# A nanobody against an archaeal NIPSNAP domain-containing protein

Target, from unclassified Candidatus Bathyarchaeota: MIYLVIIEKLTPQGRKDFKKVLEWQKRFDEWLMSHGATWKSVRHFVAEVGEPAYETWLEYPNYTAIDEDEERSKKFAQDPEFLELISPMGEWFQRVNSRIVKEI

Starting nanobody: QVQLQESGGGLVQPGGSLRLSCAASGSNFKILATGWYRQVPGKERELVATISSDGNTDFADSARGRFTISRGNAKNTVYLQMNNLKPEDTAVYYCWSAFWDSYPSYTWGQGTQVTVSS

Predicted complex (target, then binder):
Amino acid sequence: MIYLVIIEKLTPQGRKDFKKVLEWQKRFDEWLMSHGATWKSVRHFVAEVGEPAYETWLEYPNYTAIDEDEERSKKFAQDPEFLELISPMGEWFQRVNSRIVKEI
Amino acid sequence: QVQLQESGGGLVQPGGSLRLSCAASGSNFKILATGWYRQVPGKERELVATISSDGNTDFADSARGRFTISRGNAKNTVYLQMNNLKPEDTAVYYCWSAFWDSYPSYTWGQGTQVTVSS
């Protein structure tokens, strides 16, 4: 199994709106699942101690599944529902980095 | 990281025109859509215009027919042409971009003030 790890920070507004962020996160995950997401699981974490972080861990069976999600995403650019769904991300999150990791 | 830089705001008389620019910078990203929203202090933001990566555009009812959105030759710059401006168009205008960087991402700039006053 391989994992795509997305590291973000909550903005001041994202911290203020954290209940809305959690509600949005459930809707976002469900939307992706209903629209052909190829990941096997998704988990979200907030840092309790240490560097502030909002992490998303996406479990994929292989690199082909990641490439399929990227290809599928091209169709989302034409979907007004998707563009509206992701618009709060700009208010709440700042992307820090991403990486792909493998369990050893 | 993607960063957005807006420009072109200012003071204009009713009936006038402004052209806002949004320049995206960064690496390793694929733009899905770019657009503009506006916000009057104390009120919720209003989506103004969107241009998708395939060139499709959409507009709020308040902007339709008066505003156009286009992508520059450099592809990383988007323009909002605002014509026949009204006092109701006074707001801070924010550029936003939706992009794919291994995962959907969305960001917006610092904003540019547009003031329409006689």

The site combined a helical surface, running from target Asp69 to Glu91, with neighbouring strands bearing Leu4, Ile6, Leu58 and Arg95. The nanobody's CDR3 reached both, while CDR1, CDR2 and the framework met the helices. Both chains are numbered sequentially, without an antibody scheme. Every structure and binding effect described here was predicted by computation, not measured.

## CDR3 and the neighbouring CDR1

The first trial, Ser102→Gly, ranked higher and became the working design. Serine had packed against target Leu4, whereas glycine only grazed Leu4, Leu58 and Tyr60. Binder Lys30 gained contact with target Glu70, and binder Leu32 with target Ser73. Removing a polar side chain from these hydrophobic surroundings may have let the loop settle.

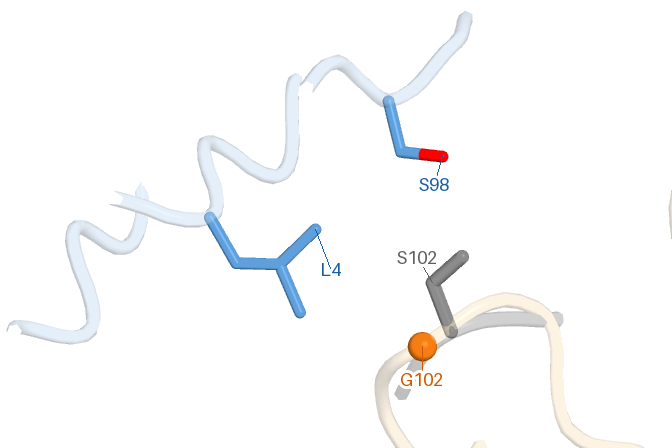
Ser102→Gly near target Leu4 and Ser98, with the old side chain gray, the new one orange and target residues blue. Here and below, any dashes link polar atoms that lie close in one sampled model; some don't hold up in repeat predictions, and the text doesn't count them.

Leu32→Phe + Asp101→Arg ranked far lower and yielded no reliable pose. The leucine had rested on target Ser73 and Ala77, and the aspartate had formed a salt bridge with target Arg95. Charge repulsion was a plausible cause, though the bulkier phenylalanine could also have contributed.

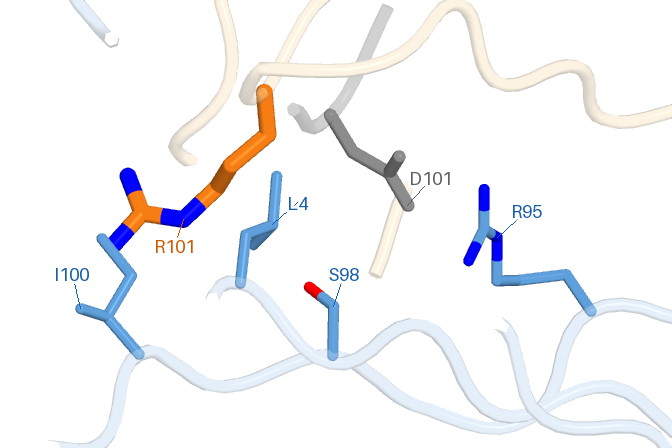
Asp101→Arg beside target Arg95 and Ser98.

Tyr103→Phe + Thr107→Tyr also scored far below the working design, with no dependable placement on the target. Tyr103 had nestled among target Ile6, Phe28, Thr56, Leu58 and Met89 and hydrogen-bonded to Gln25, while Thr107 had only skimmed target Gly90. Either the missing hydroxyl or the added ring could have been responsible.

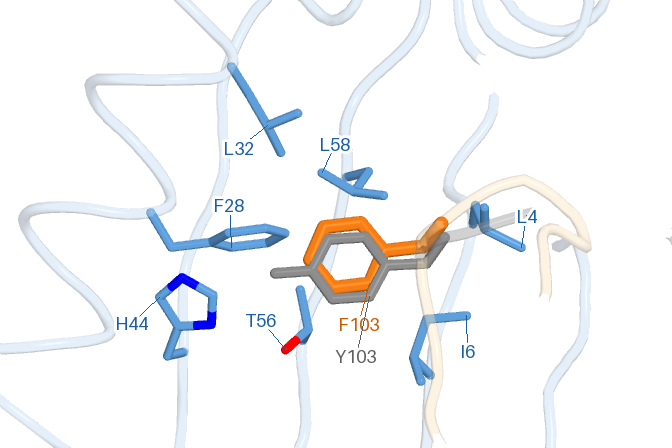
Tyr103→Phe among target Ile6, Phe28, Thr56 and Leu58.

Ser105→Ala + Tyr106→Thr left predicted binding essentially unchanged and was not kept. Position 105 made little contact either way. Thr106 still packed on target Ile86 and hydrogen-bonded to the backbone of Ile86, Ser87 and Gly90, perhaps compensating for the lost ring.

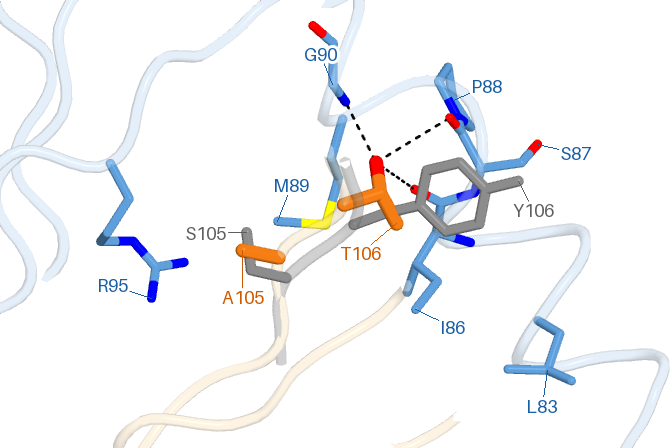
Ser105→Ala + Tyr106→Thr near target Ile86, Ser87, Gly90 and Arg95.

With Leu32→Val, predicted binding was reduced. The shorter side chain still reached target Ala77 but no longer Ser73, and binder Lys30 lost its packing on target Glu70. Leucine's length apparently helped seat CDR1 along the helix.

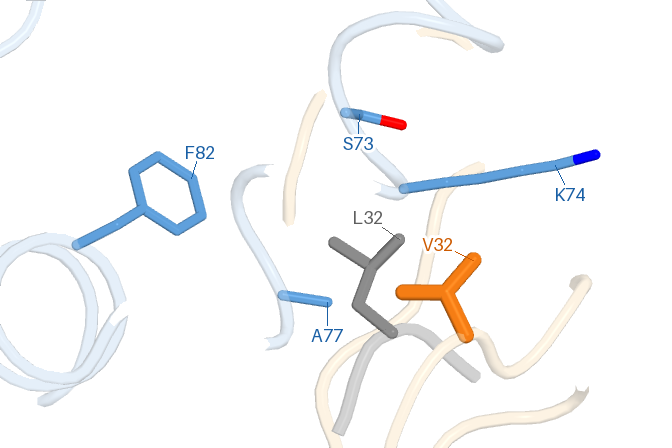
Leu32→Val beside target Ser73 and Ala77.

Ala98→Gln + Trp100→His ranked far lower. Alanine had made little contact, and tryptophan had covered target Asp69, Glu70 and Ser73. Gln98 hydrogen-bonded to target Ser73 and His100 to Glu70, but the pose shifted and CDR1 lost packing. The new polar bonds seemingly did not make up for the displaced fit.

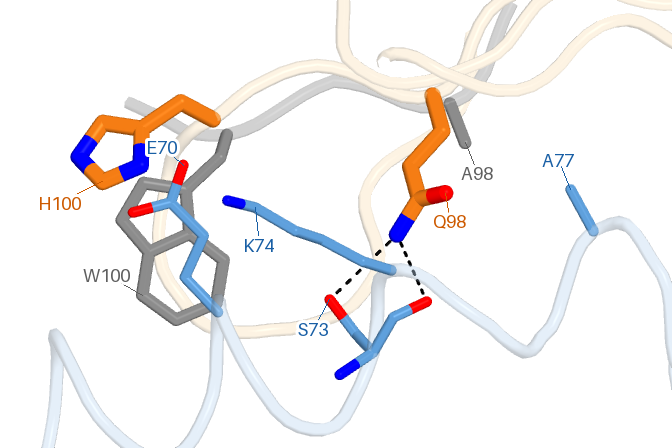
Ala98→Gln + Trp100→His near target Glu70 and Ser73, with the old binder laid onto the new pose.

Trp100→Ser + Tyr103→Val was predicted to bind far worse, and its pose was uncertain. Shrinking both aromatics probably removed support from the helix and the hydrophobic pocket at once.

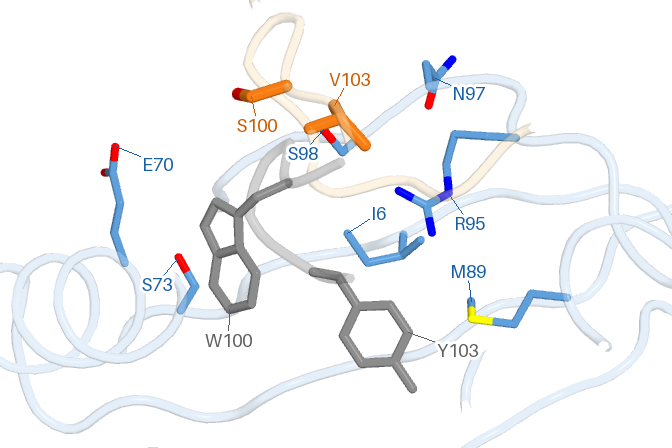
Trp100→Ser + Tyr103→Val near target Ile6, Glu70 and Ser73, with the variant laid onto the earlier pose.

Ser105→Gly scored above the working design and was carried forward. Like serine, glycine only brushed target Ile86, Met89 and Arg95, so direct contacts did not explain the gain. Backbone freedom beside binder Pro104 may have mattered, which would fit the lack of improvement in the alanine-containing pair.

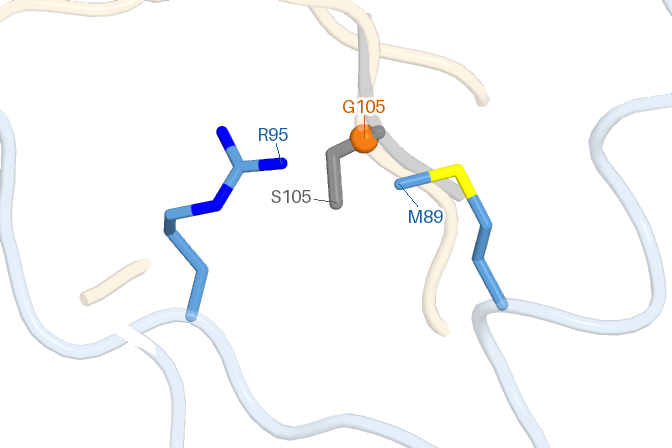
Ser105→Gly near target Met89 and Arg95.

Lys30→Leu + Asp101→Tyr ranked lower. Leu30 packed on target Lys74 and Tyr101 on target Ser98, but the salt bridges from Lys30 to target Glu70 and from Asp101 to target Arg95 were gone. Neutral packing appeared a poor exchange for matched charges, although the two losses could not be separated.

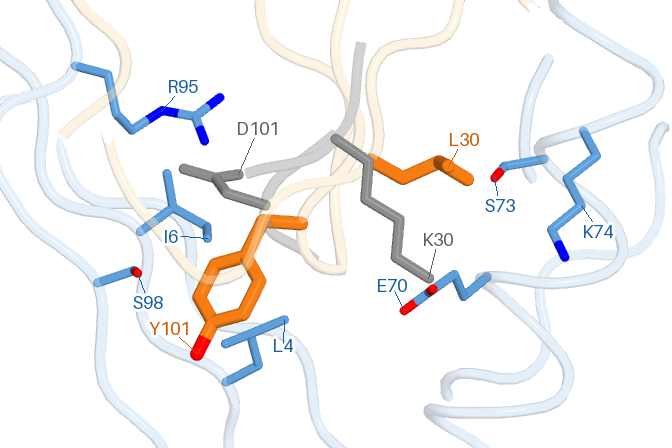
Lys30→Leu + Asp101→Tyr near target Glu70, Lys74, Arg95 and Ser98.

Tyr103→Leu + Pro104→Leu greatly reduced predicted binding. Leu103 touched target Leu4 and Ile6 but gave up Phe28, Thr56, Leu58 and the hydrogen bond to Gln25. Leu104 kept the backbone bond to target Arg95, yet also lost Phe28. An underfilled pocket and the loss of proline's rigidity were both plausible causes.

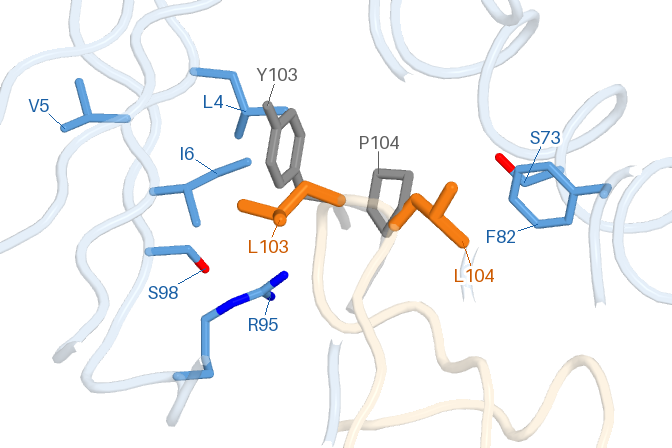
Tyr103→Leu + Pro104→Leu near target Leu4, Ile6, Phe82 and Arg95, with the old binder laid onto the new pose.

Gly102→Asp was predicted to bind worse. Aspartate packed on target Leu4 and hydrogen-bonded to Ser98, while binder Asp101 lost its backbone bond to that serine. Together with the serine result, this suggested that the position favored glycine's small size or flexibility over added contact.

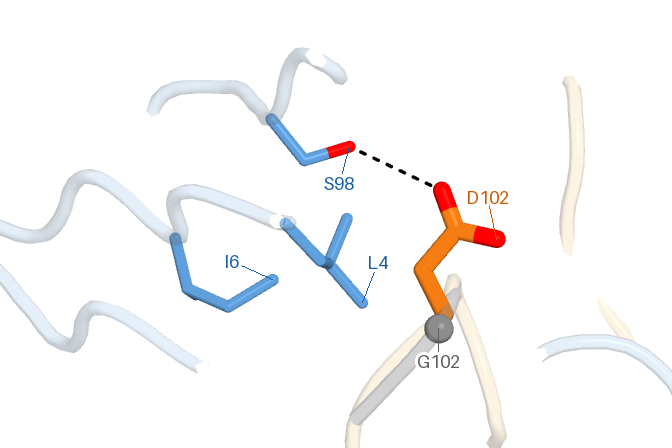
Gly102→Asp beside target Leu4, Ile6 and Ser98.

Phe99→Tyr ranked about level and was set aside. Phenylalanine had packed against target Arg95, whereas tyrosine made only glancing contact, and its hydroxyl gained no bond to the target.

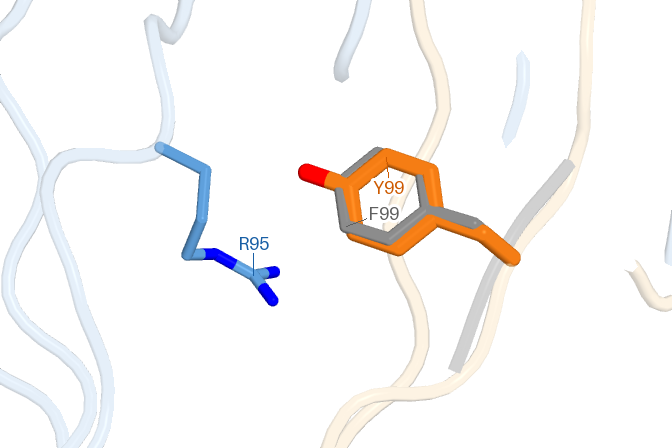
Phe99→Tyr beside target Arg95.

Predicted binding was likewise unchanged by Trp100→Leu, so tryptophan stayed. Leucine lost target Asp69 but still covered Glu70 and Ser73, suggesting that a sizeable nonpolar side chain sufficed without an aromatic ring.

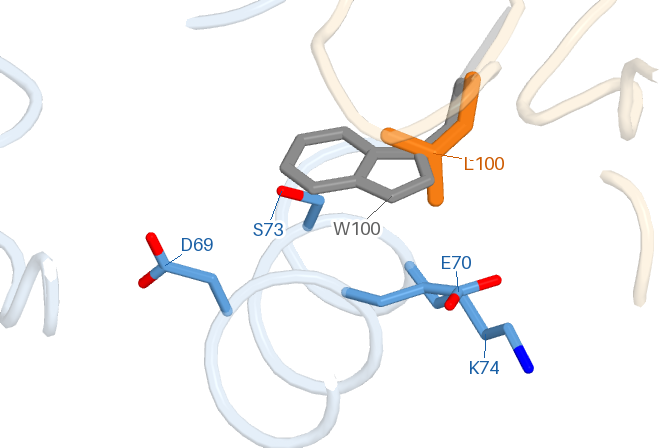
Trp100→Leu against target Asp69, Glu70 and Ser73.

## CDR3 along the target's helices

Ala98→Val + Tyr106→Phe improved predicted binding and became the working design. Alanine had scarcely reached target Leu83 and Ile86, while valine packed on Ala77 and Phe82. Phe106 retained tyrosine's contacts with target Ile86 and Ser87. Better filling of a hydrophobic gap was a reasonable explanation, but neither substitution was tested alone.

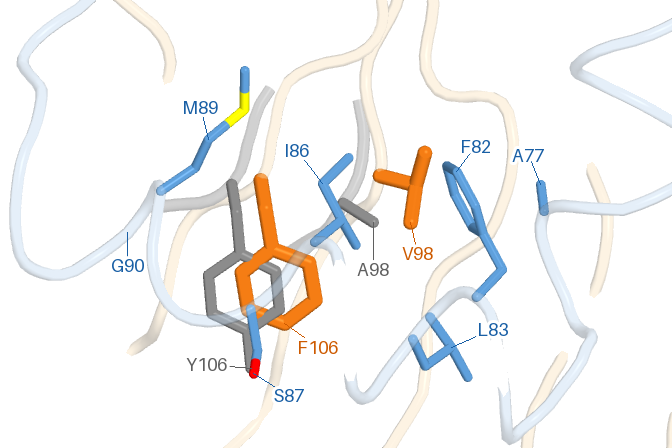
Ala98→Val + Tyr106→Phe near target Ala77, Phe82, Ile86 and Ser87.

Tyr103→Phe + Phe106→Arg scored far below that design. Phe103 stayed in the pocket but lost the hydrogen bond to target Gln25 and packing on Thr56 and Met89. Arg106 retained target Ile86 and Ser87 and bonded to the Leu83 backbone, but put a charge beside nonpolar surface. A second poor result with Phe103 pointed to the tyrosine hydroxyl without isolating it.

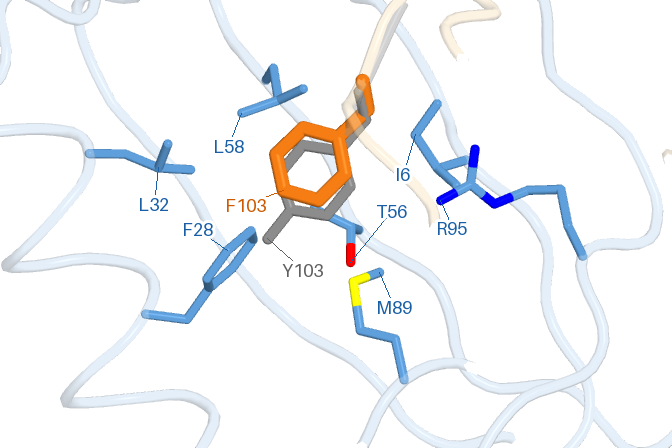
Tyr103→Phe among target Ile6, Phe28, Thr56, Leu58 and Met89.

Trp100→Ala + Gly102→Ile ranked lower. Ala100 made no lasting contact, while Ile102 packed on target Leu4, Ile66 and Glu70. That extra packing apparently could not offset uncovering the helix, giving up glycine, or both.

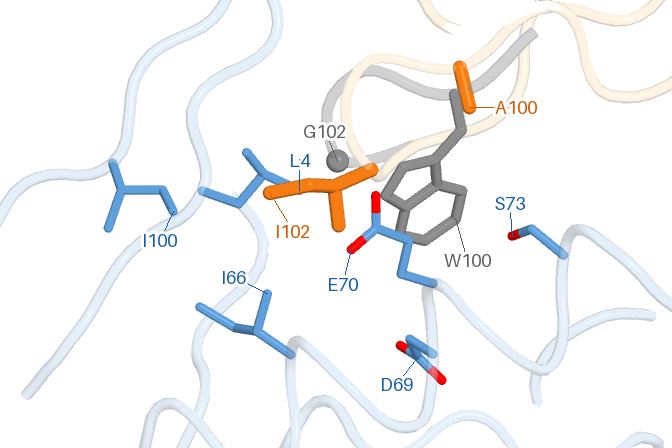
Trp100→Ala + Gly102→Ile near target Leu4, Ile66, Glu70 and Ser73.

## CDR2 at the Gln78 loop

Thr57→Ala + Asp58→Lys was predicted to bind better and was kept. Both original residues had only grazed target Gln78. Ala57 had no steady contact, whereas Lys58 packed against that glutamine. Lysine's longer reach may have helped, though the pair was not separated.

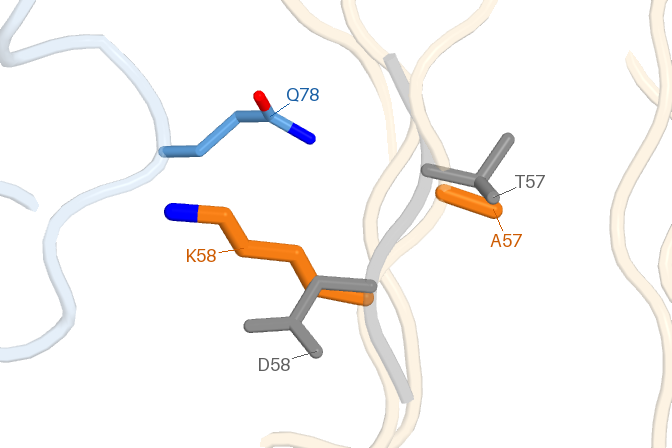
Thr57→Ala + Asp58→Lys beside target Gln78.

## The assembled interface

The best design overall combined Thr57→Ala + Asp58→Lys + Ala98→Val + Ser102→Gly + Ser105→Gly + Tyr106→Phe. It ranked far above the starting nanobody, with a confidently predicted interface.

Its sequence: QVQLQESGGGLVQPGGSLRLSCAASGSNFKILATGWYRQVPGKERELVATISSDGNAKFADSARGRFTISRGNAKNTVYLQMNNLKPEDTAVYYCWSVFWDGYPGFTWGQGTQVTVSS

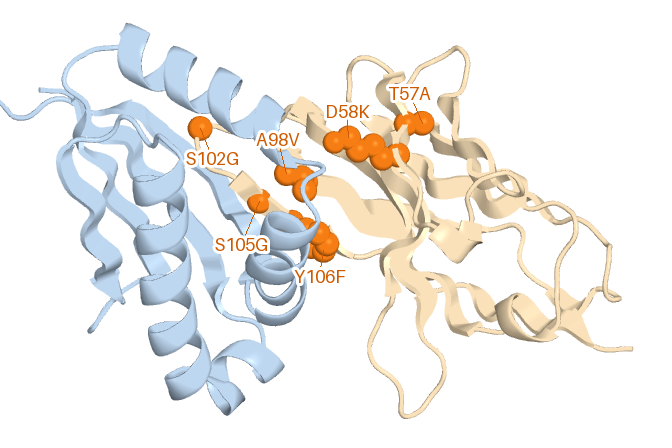
The whole final complex, with the target pale blue, the binder pale orange and side chains that differ from the start as orange spheres.

The predictions favored a CDR3 anchored by Tyr103, which filled the pocket of target Ile6, Phe28, Thr56 and Leu58 and bonded to Gln25. Every variant replacing it ranked far lower, though each carried a second substitution. Around it, they favored glycine at binder positions 102 and 105, with Pro104 retained. Binder Asp101 paired with target Arg95, and binder Lys30 with target Glu70.

Along the helices, the favored binder residues were nonpolar: leucine at 32 against target Ser73 and Lys74, valine at 98 against Ala77 and Phe82, tryptophan or leucine at 100 over Glu70 and Ser73, and phenylalanine at 106 on Ile86 and Ser87, a more tolerant position where threonine had also served. In CDR2, Ala57 with Lys58 suited the Gln78 loop.

The predictions argued against shortening binder Leu32 or adding a side chain at 102. On the weaker evidence of paired substitutions, they also disfavored breaking the salt bridges, placing small or polar residues at 100, and introducing glutamine at 98 or arginine at 106.